The target was a STAS-like domain-containing protein from Alteromonadales, and the chain shown may be only one of its domains.

Target sequence: MTKKIIKVVGWHATPKFRFKSEYEFSGEVFRDDVLVPALRENEHVHVDLTGYNRYGPSFIDEAFANIIRKGIFSPEYLEEHLSYSHEHLPRVVEQIDQKIDKARKEKSKG

The binder was a nanobody, a single antibody domain that usually grips its target through three loops, CDR1, CDR2 and CDR3.

Starting design: EVQLVESGGGVVQPGGSLRLSCVASRIPFSYPPNAWYRQTPGNQRDWLATIYGSRFAYYADSVKGRFTVSRDNAKNTVYLQMNSLRPEDTALYYCRDRRFGYWGQGTLVTVSS

Computed backbone of the complex, before any changes:
């Protein structure tokens, strides 16, 4: 049984934008190079977003919600194996929750 | 409808301990609340601890080693054991529903000499 904590600022101090074509430390790169591999290799992954307070909605949507839209993991899998926090900005966590919920609803018919 | 009710707050001396509880009612096919936050006047809520399942716990650096989060799934209850309390721990303490972001009403903890 394994768990992993990913400190986002340990990966890069100022992550931003959606696509790799826009920026090397974007949501797409975080998802594909950091988050998804960690989820495949560990029973539980916690993403600590503390240390940076300017996460954009495109970064969050690409890094987290598009896991569902691209079919990499199911919403149920993420509910069971992924958690996240920001010590000082609850709105960051709320935005992640909202983006994931929207992707879940889009994937269910209706 | 989901309701989150925090309890266990009170007045305690520095160095003391308190155990907070958060009970979730009417959780439709979702897990009980799994995170604790606190808030002082004029500030945003600060995250303190998350428990996932019964085994995975994560803590903010400011409380690591002093606070312990746990859960009892049979009672839909999450606990926060707070030890070595300090005056700066004085705050309104909230639990949070992990799936929909619901908040409880809060329970007040006052640490004073």
């Amino acid at each position: 049984m394994t768990k992993k904590i990913i400190k986002v600022v340990g990966w890069h101090a100022t992550p931003k934008f959606r696509f790799k074509s826009e920026y090397e430390f974007s949501g797409e790169v975080f998802r594909d190079d950091v988050l998804v591999p960690a989820l495949r290799e560990n029973e539980h992954v916690h993403v600590d977003l503390t240390g940076y307070n300017r996460y954009g909605p495109s970064f969050i949507d690409e890094a987290f919600a598009n896991i569902i839209r691209k079919g990499i993991f199911s919403p149920e899998y993420l509910e069971e194996h992924l958690s996240y926090s920001h010590e000082h900005l609850p709105r960051v966590v709320e935005q992640i929750d909202q983006k994931i919920d929207k992707a879940r609803k889009e994937k269910s018919k209706g | 409808e989901v309701q989150l009710v925090e309890s266990g707050g009170g007045v305690v001396q520095p160095g003391g301990s308190l155990r907070l509880s958060c009970v979730a009612s009417r959780i439709p096919f979702s897990y009980p609340p799994n995170a604790w936050y606190r808030q002082t006047p004029g500030n945003q809520r600060d995250w303190l601890a998350t428990i996932y399942g019964s085994r995975f716990a994560y803590y903010a650096d400011s409380v690591k080693g002093r606070f312990t989060v746990s859960r009892d799934n049979a009672k839909n209850t999450v606990y926060l054991q707070m030890n070595s309390l300090r005056p700066e721990d004085t705050a309104l303490y909230y639990c949070r529903d992990r799936r929909f972001g619901y908040w409880g009403q809060g329970t007040l903890v006052t640490v004073s000499s």

Residues are numbered sequentially along each chain, not by an antibody scheme. The structures and binding effects described here were all computed, never measured, so whether any of these designs truly binds is unknown. The starting design had no pose that could be predicted with confidence, so no contact could be assigned to any of its residues. Its loops offered a mixture of chemistry: Tyr31, Pro32 and Pro33 in CDR1; Tyr52, Arg55, Phe56, Ala57 and Tyr58 in CDR2; and the arginine-rich stretch from Arg96 to Gly101 in CDR3. Each variant below was built on the working design, the strongest predicted binder up to that point.

### Tyr52Thr + Phe56Ser

The first variant carried two CDR2 mutations, Tyr52Thr and Phe56Ser, and was predicted to bind more weakly than the starting design, which remained the working design. Both mutations replaced a large aromatic ring with a small polar side chain. Neither design had a confident pose, so no contact explained the result.

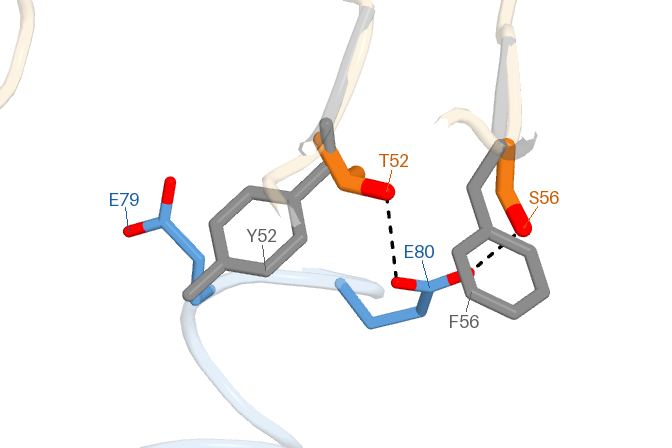
Close-up of Tyr52Thr + Phe56Ser near target residues Glu79 and Glu80, with the old side chains gray, the new ones orange and the target blue; the old binder is laid onto the new pose. In every panel, a dashed line is a polar contact in that particular model; the text follows the consensus of the predictions, so the two can differ.

### Tyr52Lys + Tyr58Arg

With Tyr52Lys and Tyr58Arg in CDR2, predicted target binding diminished, and the starting design was kept. Two tyrosines, which can both stack and hydrogen-bond, had given way to long, positively charged side chains. Again there was no reliable pose before or after, and the cause stayed open.

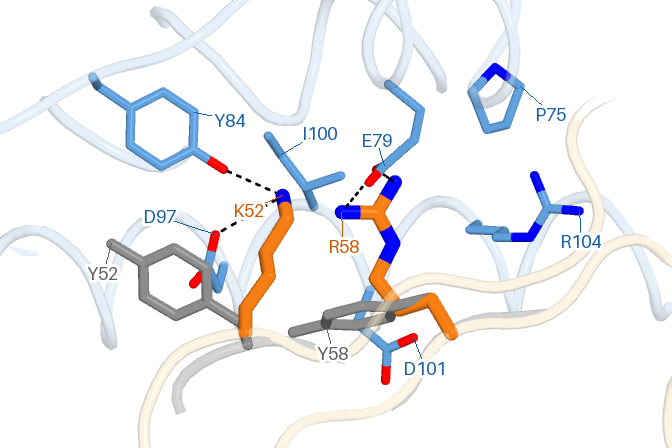
Close-up of Tyr52Lys + Tyr58Arg, with target residues including Glu79, Tyr84, Asp97 and Arg104; the old binder is laid onto the new pose.

### Tyr31Phe + Phe56Leu

Tyr31Phe in CDR1 and Phe56Leu in CDR2 were, in summary, a predicted setback, and neither was carried forward. The first mutation removed only a hydroxyl group; the second kept a greasy side chain but lost its aromatic ring. Without a dependable pose, the loss could not be traced to either.

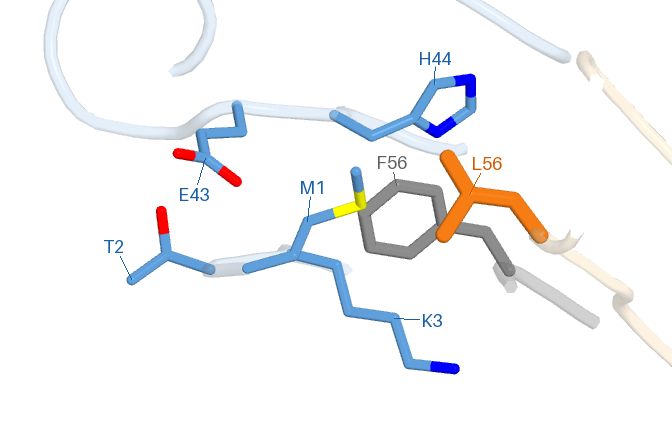
Close-up of Phe56Leu, with target residues Met1, Thr2, Lys3, Glu43 and His44.

### Tyr31Arg + Pro32Arg

This variant placed two arginines side by side in CDR1, Tyr31Arg and Pro32Arg, and was predicted to bind more strongly than the starting design. It became the working design, carrying both mutations forward. The binder could now be placed on the target, yet neither arginine held a steady contact there, so the contacts did not explain the gain.

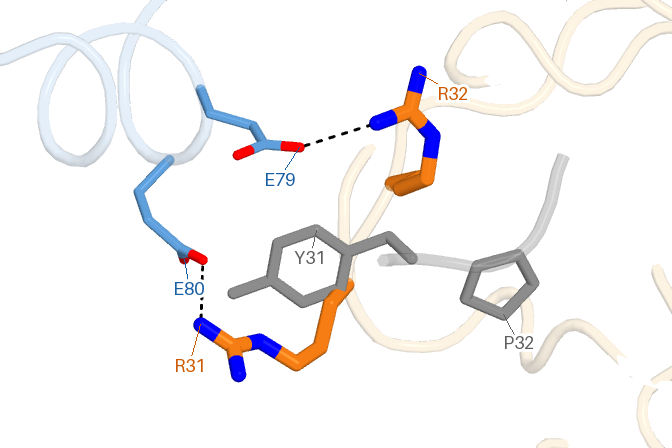
Close-up of Tyr31Arg + Pro32Arg near target residues Glu79 and Glu80.

### Arg55Gly + Tyr58Phe

In the variant with Arg55Gly and Tyr58Phe, both in CDR2, predicted target binding diminished, and the working design stood. There, the binder's Arg55 had packed against the target's Met1 and formed a salt bridge with Glu43. Tyr58 had packed against Lys3, Ile5, His44 and His46 and hydrogen-bonded to His44. The variant had no confident pose. Glycine cannot form a salt bridge, and phenylalanine lacks the hydroxyl, so either loss may have contributed.

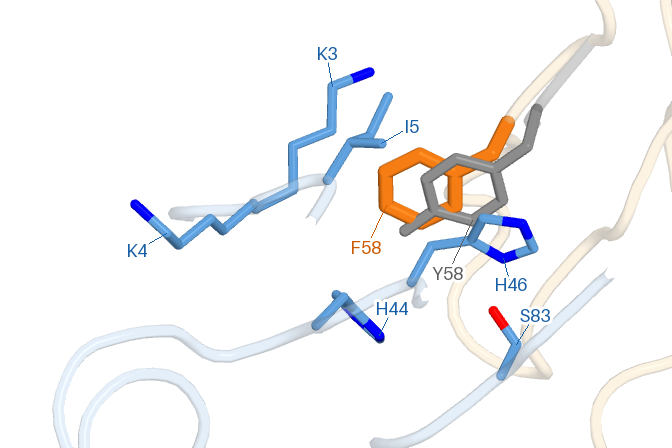
Close-up of Tyr58Phe, with target residues including Lys3, Ile5, His44 and His46.

### Arg31Ser + Arg55Gly

Arg31Ser in CDR1 with Arg55Gly in CDR2 amounted to a large predicted setback, and the working design was unchanged. Arg31 had made no steady contact, whereas Arg55 had again supplied the salt bridge to the target's Glu43 and the packing on Met1. The confident pose disappeared. Removing two positive charges probably hurt, but the pair did not show which mattered more.

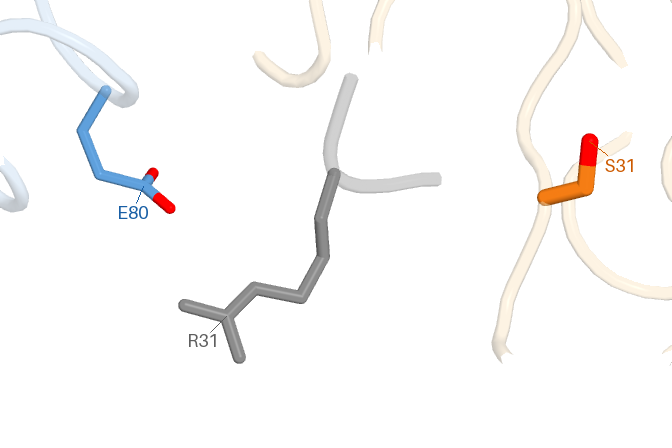
Close-up of Arg31Ser near target residue Glu80, with the variant laid onto the earlier design's pose.

### Arg55Asn + Phe56Lys

This variant joined two neighboring CDR2 mutations, Arg55Asn and Phe56Lys, and was predicted to bind far more weakly than the working design, which was retained. Arg55 had paired with the target's Glu43, while Phe56 had packed against Lys3, Glu43 and His44. No trustworthy pose remained. Asparagine has no charge to offer Glu43, and Lys56 would have brought a positive charge toward Lys3, a plausible but unproven reason for the loss.

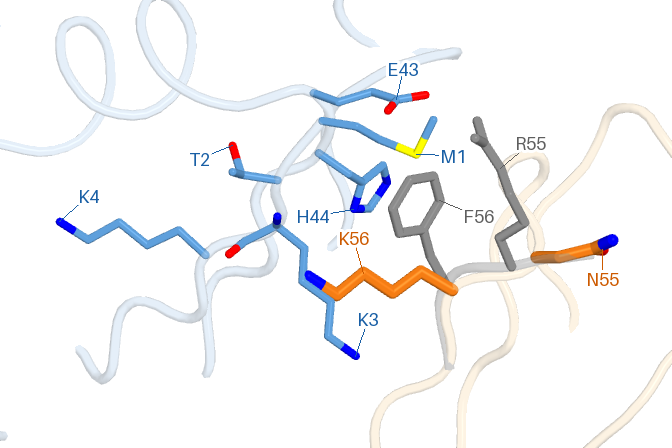
Close-up of Arg55Asn + Phe56Lys, with target residues including Met1, Lys3, Glu43 and His44; the variant is laid onto the earlier design's pose.

### Tyr52Thr + Arg99Tyr

With Tyr52Thr in CDR2 and Arg99Tyr in CDR3, predicted target binding was greatly enhanced. Both mutations entered the working design. Tyr52 had packed against the target's His44 and Glu80 and hydrogen-bonded to the backbone of Glu80; Thr52 kept only the packing on His44. At position 99, arginine and tyrosine alike made just a marginal contact with Glu79. Elsewhere, the binder's Arg32 now packed against Glu79. That modest gain, set against the contacts lost at position 52, did not account for so large an improvement.

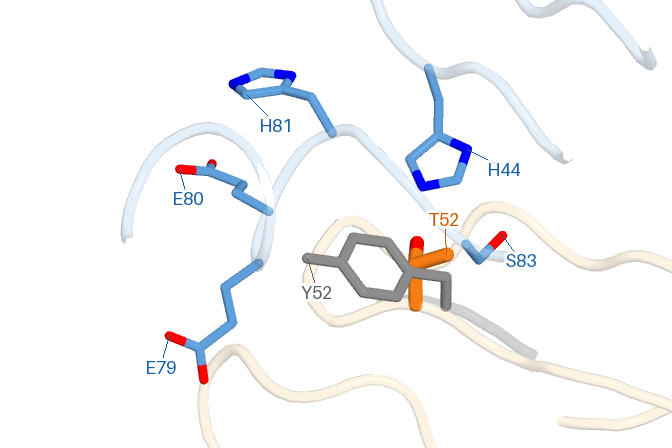
Close-up of Tyr52Thr, with target residues His44, Glu79, Glu80, His81 and Ser83.

### Arg31Lys + Tyr58Asn

Arg31Lys in CDR1 and Tyr58Asn in CDR2 gave a large predicted setback, so neither was kept. Arg31 had only grazed the target's Glu79, and lysine preserved its positive charge. Tyr58 had packed against Lys3, Ile5, His44 and His46 and hydrogen-bonded to His44. No confident pose survived. Asparagine is polar but has no aromatic ring, so lost packing at position 58 was a likely contributor.

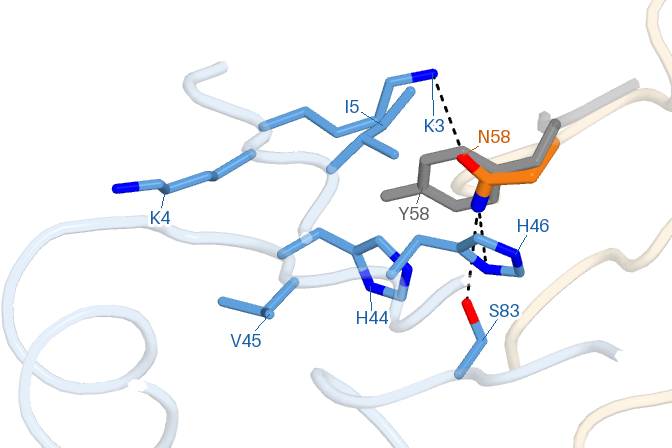
Close-up of Tyr58Asn, with target residues including Lys3, Ile5, His44 and His46.

### Arg31His + Tyr58Asn

Here Tyr58Asn was paired with a different CDR1 mutation, Arg31His, and the variant was predicted to bind far more weakly than the working design, which stayed in place. The same Tyr58 contacts with the target's Lys3, Ile5, His44 and His46 were at stake, and once more the confident pose was gone. The repeated result fitted a need for the tyrosine ring, though position 31 had changed in both variants.

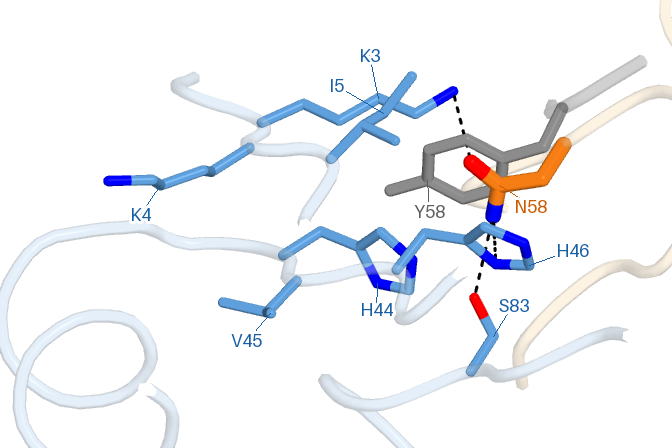
Close-up of Tyr58Asn from the variant with Arg31His, with target residues including Lys3, Ile5, His44 and His46.

### Arg98Met + Phe100Arg + Gly101Ser

In the variant with three CDR3 mutations, Arg98Met, Phe100Arg and Gly101Ser, predicted target binding was greatly enhanced, and all three joined the working design. Arg98 had formed a salt bridge with the target's Asp97, hydrogen-bonded to Tyr84 and to the backbone of Leu82, and packed on Tyr84 and Asp97. Met98 instead packed against Ser83 and Tyr84. Phe100 and Gly101 had made no steady contact; Arg100 formed a salt bridge with Glu79, despite lying near the like-charged Arg104, and Ser101 hydrogen-bonded to Asp97 and packed on it. Elsewhere, Gln44 packed on Pro90, while Tyr99 packed on Leu78 and hydrogen-bonded to its backbone. The new polar and charged contacts probably helped, but the three mutations could not be ranked.

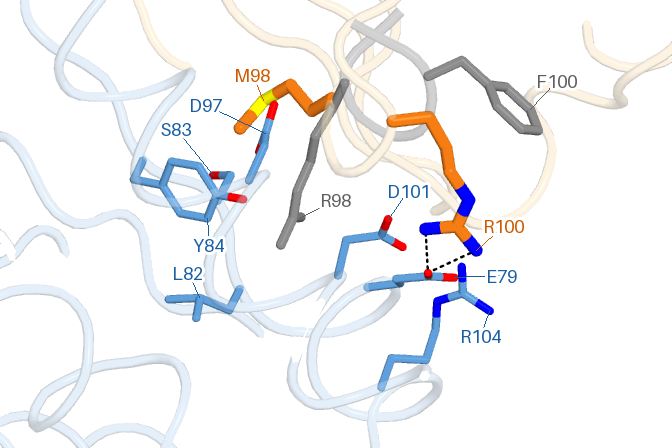
Close-up of Arg98Met + Phe100Arg, with target residues including Glu79, Ser83, Tyr84, Asp97 and Arg104.

### Pro33Val + Thr52Leu + Phe56Trp

Pro33Val in CDR1, with Thr52Leu and Phe56Trp in CDR2, made for a large predicted setback, and the working design was kept. Leu52 packed on the target's Glu80 and His81 as well as His44, and Trp56 kept Phe56's packing on Lys3, Glu43 and His44. Val33, however, had only slight contacts where Pro33 had packed on Ser83. Further away, Ala57's backbone hydrogen bond to Lys3, Tyr99's packing on Leu78 and Arg100's salt bridge with Glu79 were all lost. The added bulk may have disturbed the fit.

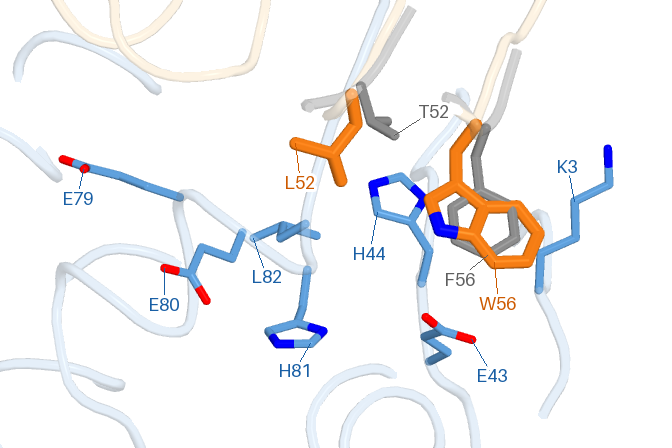
Close-up of Thr52Leu + Phe56Trp, with target residues including Lys3, His44, Glu80 and His81.

### Ala57Gly + Arg96Val

This variant combined Ala57Gly in CDR2 with Arg96Val in CDR3 and was predicted to bind far more weakly than the working design, which was not altered. Gly57 kept the backbone hydrogen bond to the target's Lys3. Arg96 had formed a salt bridge with the target's Asp97, which uncharged valine could not replace. Arg32 gained a salt bridge with Glu79, but Arg100 lost its own to that residue, and Gln44 no longer packed on Pro90. The missing charge at position 96 was the likelier cause, though it was not tested alone.

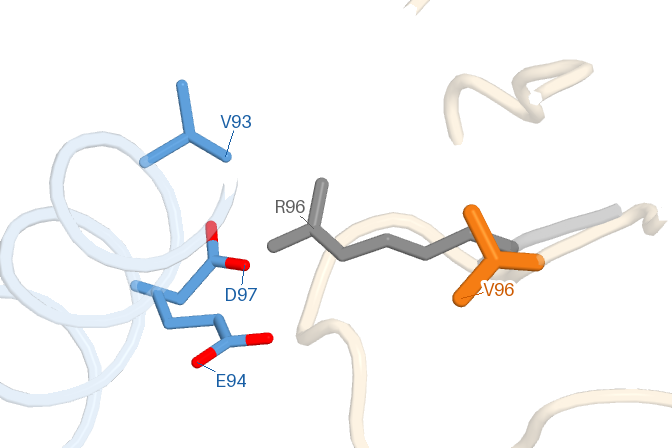
Close-up of Arg96Val, with target residues Val93, Glu94 and Asp97.

### Pro33Glu + Arg100Ala

With Pro33Glu in CDR1 and Arg100Ala in CDR3, predicted target binding was greatly diminished, and the working design held. Pro33 had packed on the target's Ser83, and Arg100 had formed a salt bridge with Glu79 while sitting near Arg104. The variant had no confident pose. Alanine has no charge with which to answer Glu79, which may explain part of the loss.

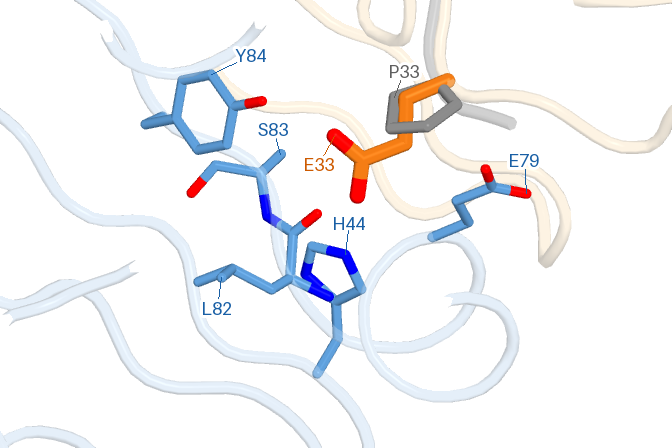
Close-up of Pro33Glu, with target residues including Glu79, Leu82, Ser83 and Tyr84; the variant is laid onto the earlier design's pose.

### Tyr99Ser + Arg100Pro

Two adjacent CDR3 mutations, Tyr99Ser and Arg100Pro, were together a large predicted setback and were not carried forward. Tyr99 had packed on the target's Leu78, Glu79, Tyr84 and Ile100; its side chain had hydrogen-bonded to the backbones of Leu78 and Leu82, and its own backbone to Asp97. Ser99 held no steady contact, and Pro100 met Asp97 only slightly, without Arg100's salt bridge to Glu79. Pro33 and Met98 also stopped packing on Ser83. Serine was probably too small to replace the tyrosine ring.

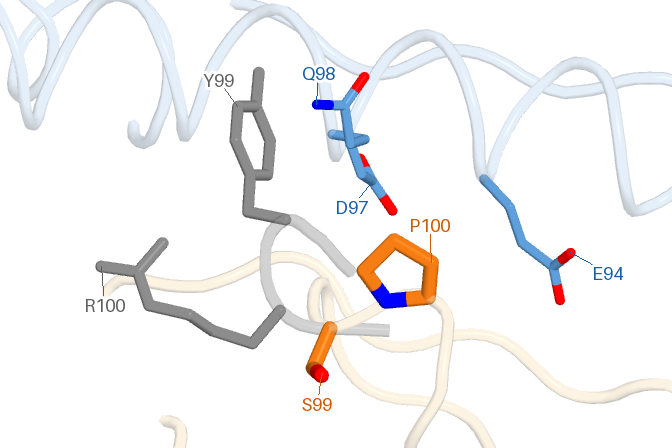
Close-up of Tyr99Ser + Arg100Pro, with target residues Glu94, Asp97 and Gln98; the old binder is laid onto the new pose.

### Arg31Asn + Tyr99Lys

This variant, with Arg31Asn in CDR1 and Tyr99Lys in CDR3, was predicted to bind far more weakly than the working design, which remained as it was. Arg31 had formed a salt bridge with the target's Glu80; uncharged Asn31 merely brushed Glu79. Lys99 packed on Glu79 but gave up Tyr99's other contacts. Packing by Pro33 and Met98 on Ser83, and by Gln44 on Pro90, was lost too. A charged chain in place of an aromatic one probably suited this partly greasy patch poorly.

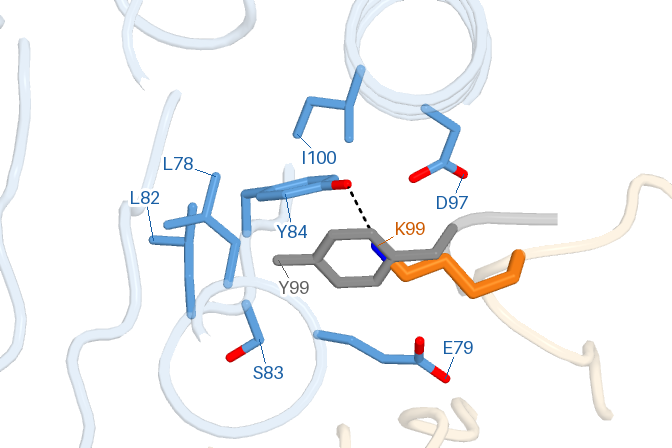
Close-up of Tyr99Lys, with target residues including Leu78, Glu79, Tyr84, Asp97 and Ile100.

### Phe56Leu + Tyr58Gly

In the variant with Phe56Leu and Tyr58Gly in CDR2, predicted target binding was greatly diminished, leaving the working design intact. Phe56 had packed on the target's Lys3, Glu43 and His44; Tyr58 had packed on Lys3, Ile5, His44 and His46 and hydrogen-bonded to His44. No confident pose was left. Both aromatic rings were gone, and glycine offered no side chain at all, a probable reason for the loss.

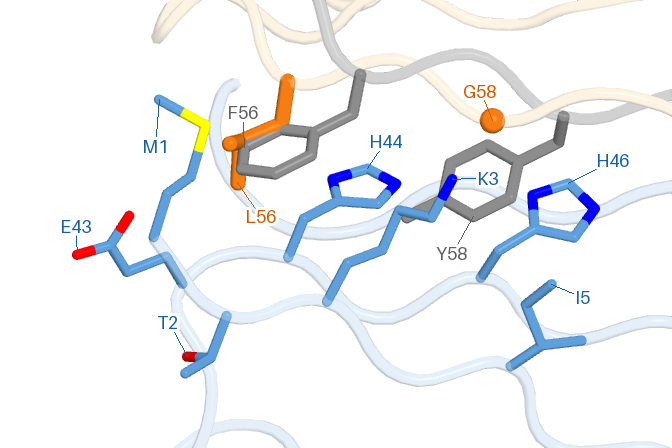
Close-up of Phe56Leu + Tyr58Gly, with target residues including Lys3, Glu43, His44 and His46.

### The final design and its lessons

The strongest predicted binder was the working design that emerged from the CDR3 triple variant. It carried Tyr31Arg, Pro32Arg, Tyr52Thr, Arg98Met, Arg99Tyr, Phe100Arg and Gly101Ser, and was predicted to bind far more strongly than the starting design.

Final design: EVQLVESGGGVVQPGGSLRLSCVASRIPFSRRPNAWYRQTPGNQRDWLATITGSRFAYYADSVKGRFTVSRDNAKNTVYLQMNSLRPEDTALYYCRDMYRSYWGQGTLVTVSS

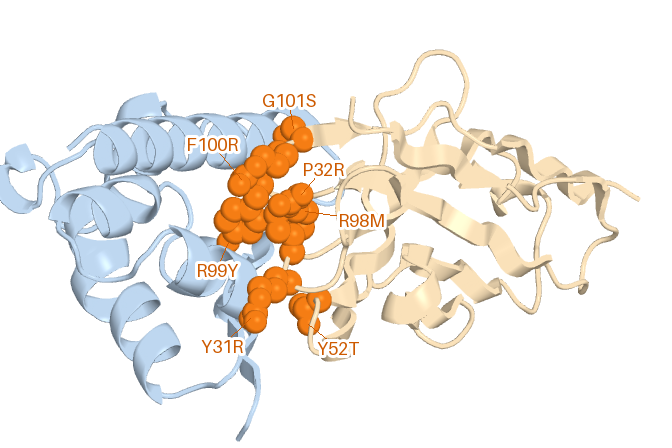
The whole final complex, with the target pale blue, the binder pale orange and the side chains that differ from the starting design shown as orange spheres.

The predictions favored a binder that met this target with aromatic rings in CDR2 and a mixed, partly positive CDR3. At position 58, tyrosine was preferred: arginine, phenylalanine, asparagine and glycine all appeared in weaker variants, always with a second mutation. Phe56 also seemed worth keeping, since serine, leucine and lysine fared poorly in combination; tryptophan preserved its contacts, but in a triple variant that was weaker overall. Threonine served at position 52, where its contact with His44 was small.

In CDR3, Tyr99 spanned the target's Leu78, Glu79, Tyr84 and Ile100, and neither serine nor lysine reproduced that. Arginines at positions 96 and 100 answered the acidic Asp97 and Glu79, while Met98 and Ser101 completed the surface. In CDR1, Arg31 faced Glu80, and its replacements all came in weaker variants, even lysine, which keeps the charge. Pro33 was best left alone. Arg55 mattered in an earlier pose but made no listed contact in the final one, so its role is less certain.

The framework contributed as well: Trp47 packed on Ser85 and Glu87, and Trp103 packed on Pro90 and hydrogen-bonded to Glu94, although neither was tested by mutation. What the predictions advised against was stripping rings from positions 56, 58 and 99, removing positive charge opposite Glu79, Glu80 and Asp97, and adding bulk across positions 33, 52 and 56 together. Because every variant changed at least two residues, these remain tendencies of combinations, not proven effects of single mutations.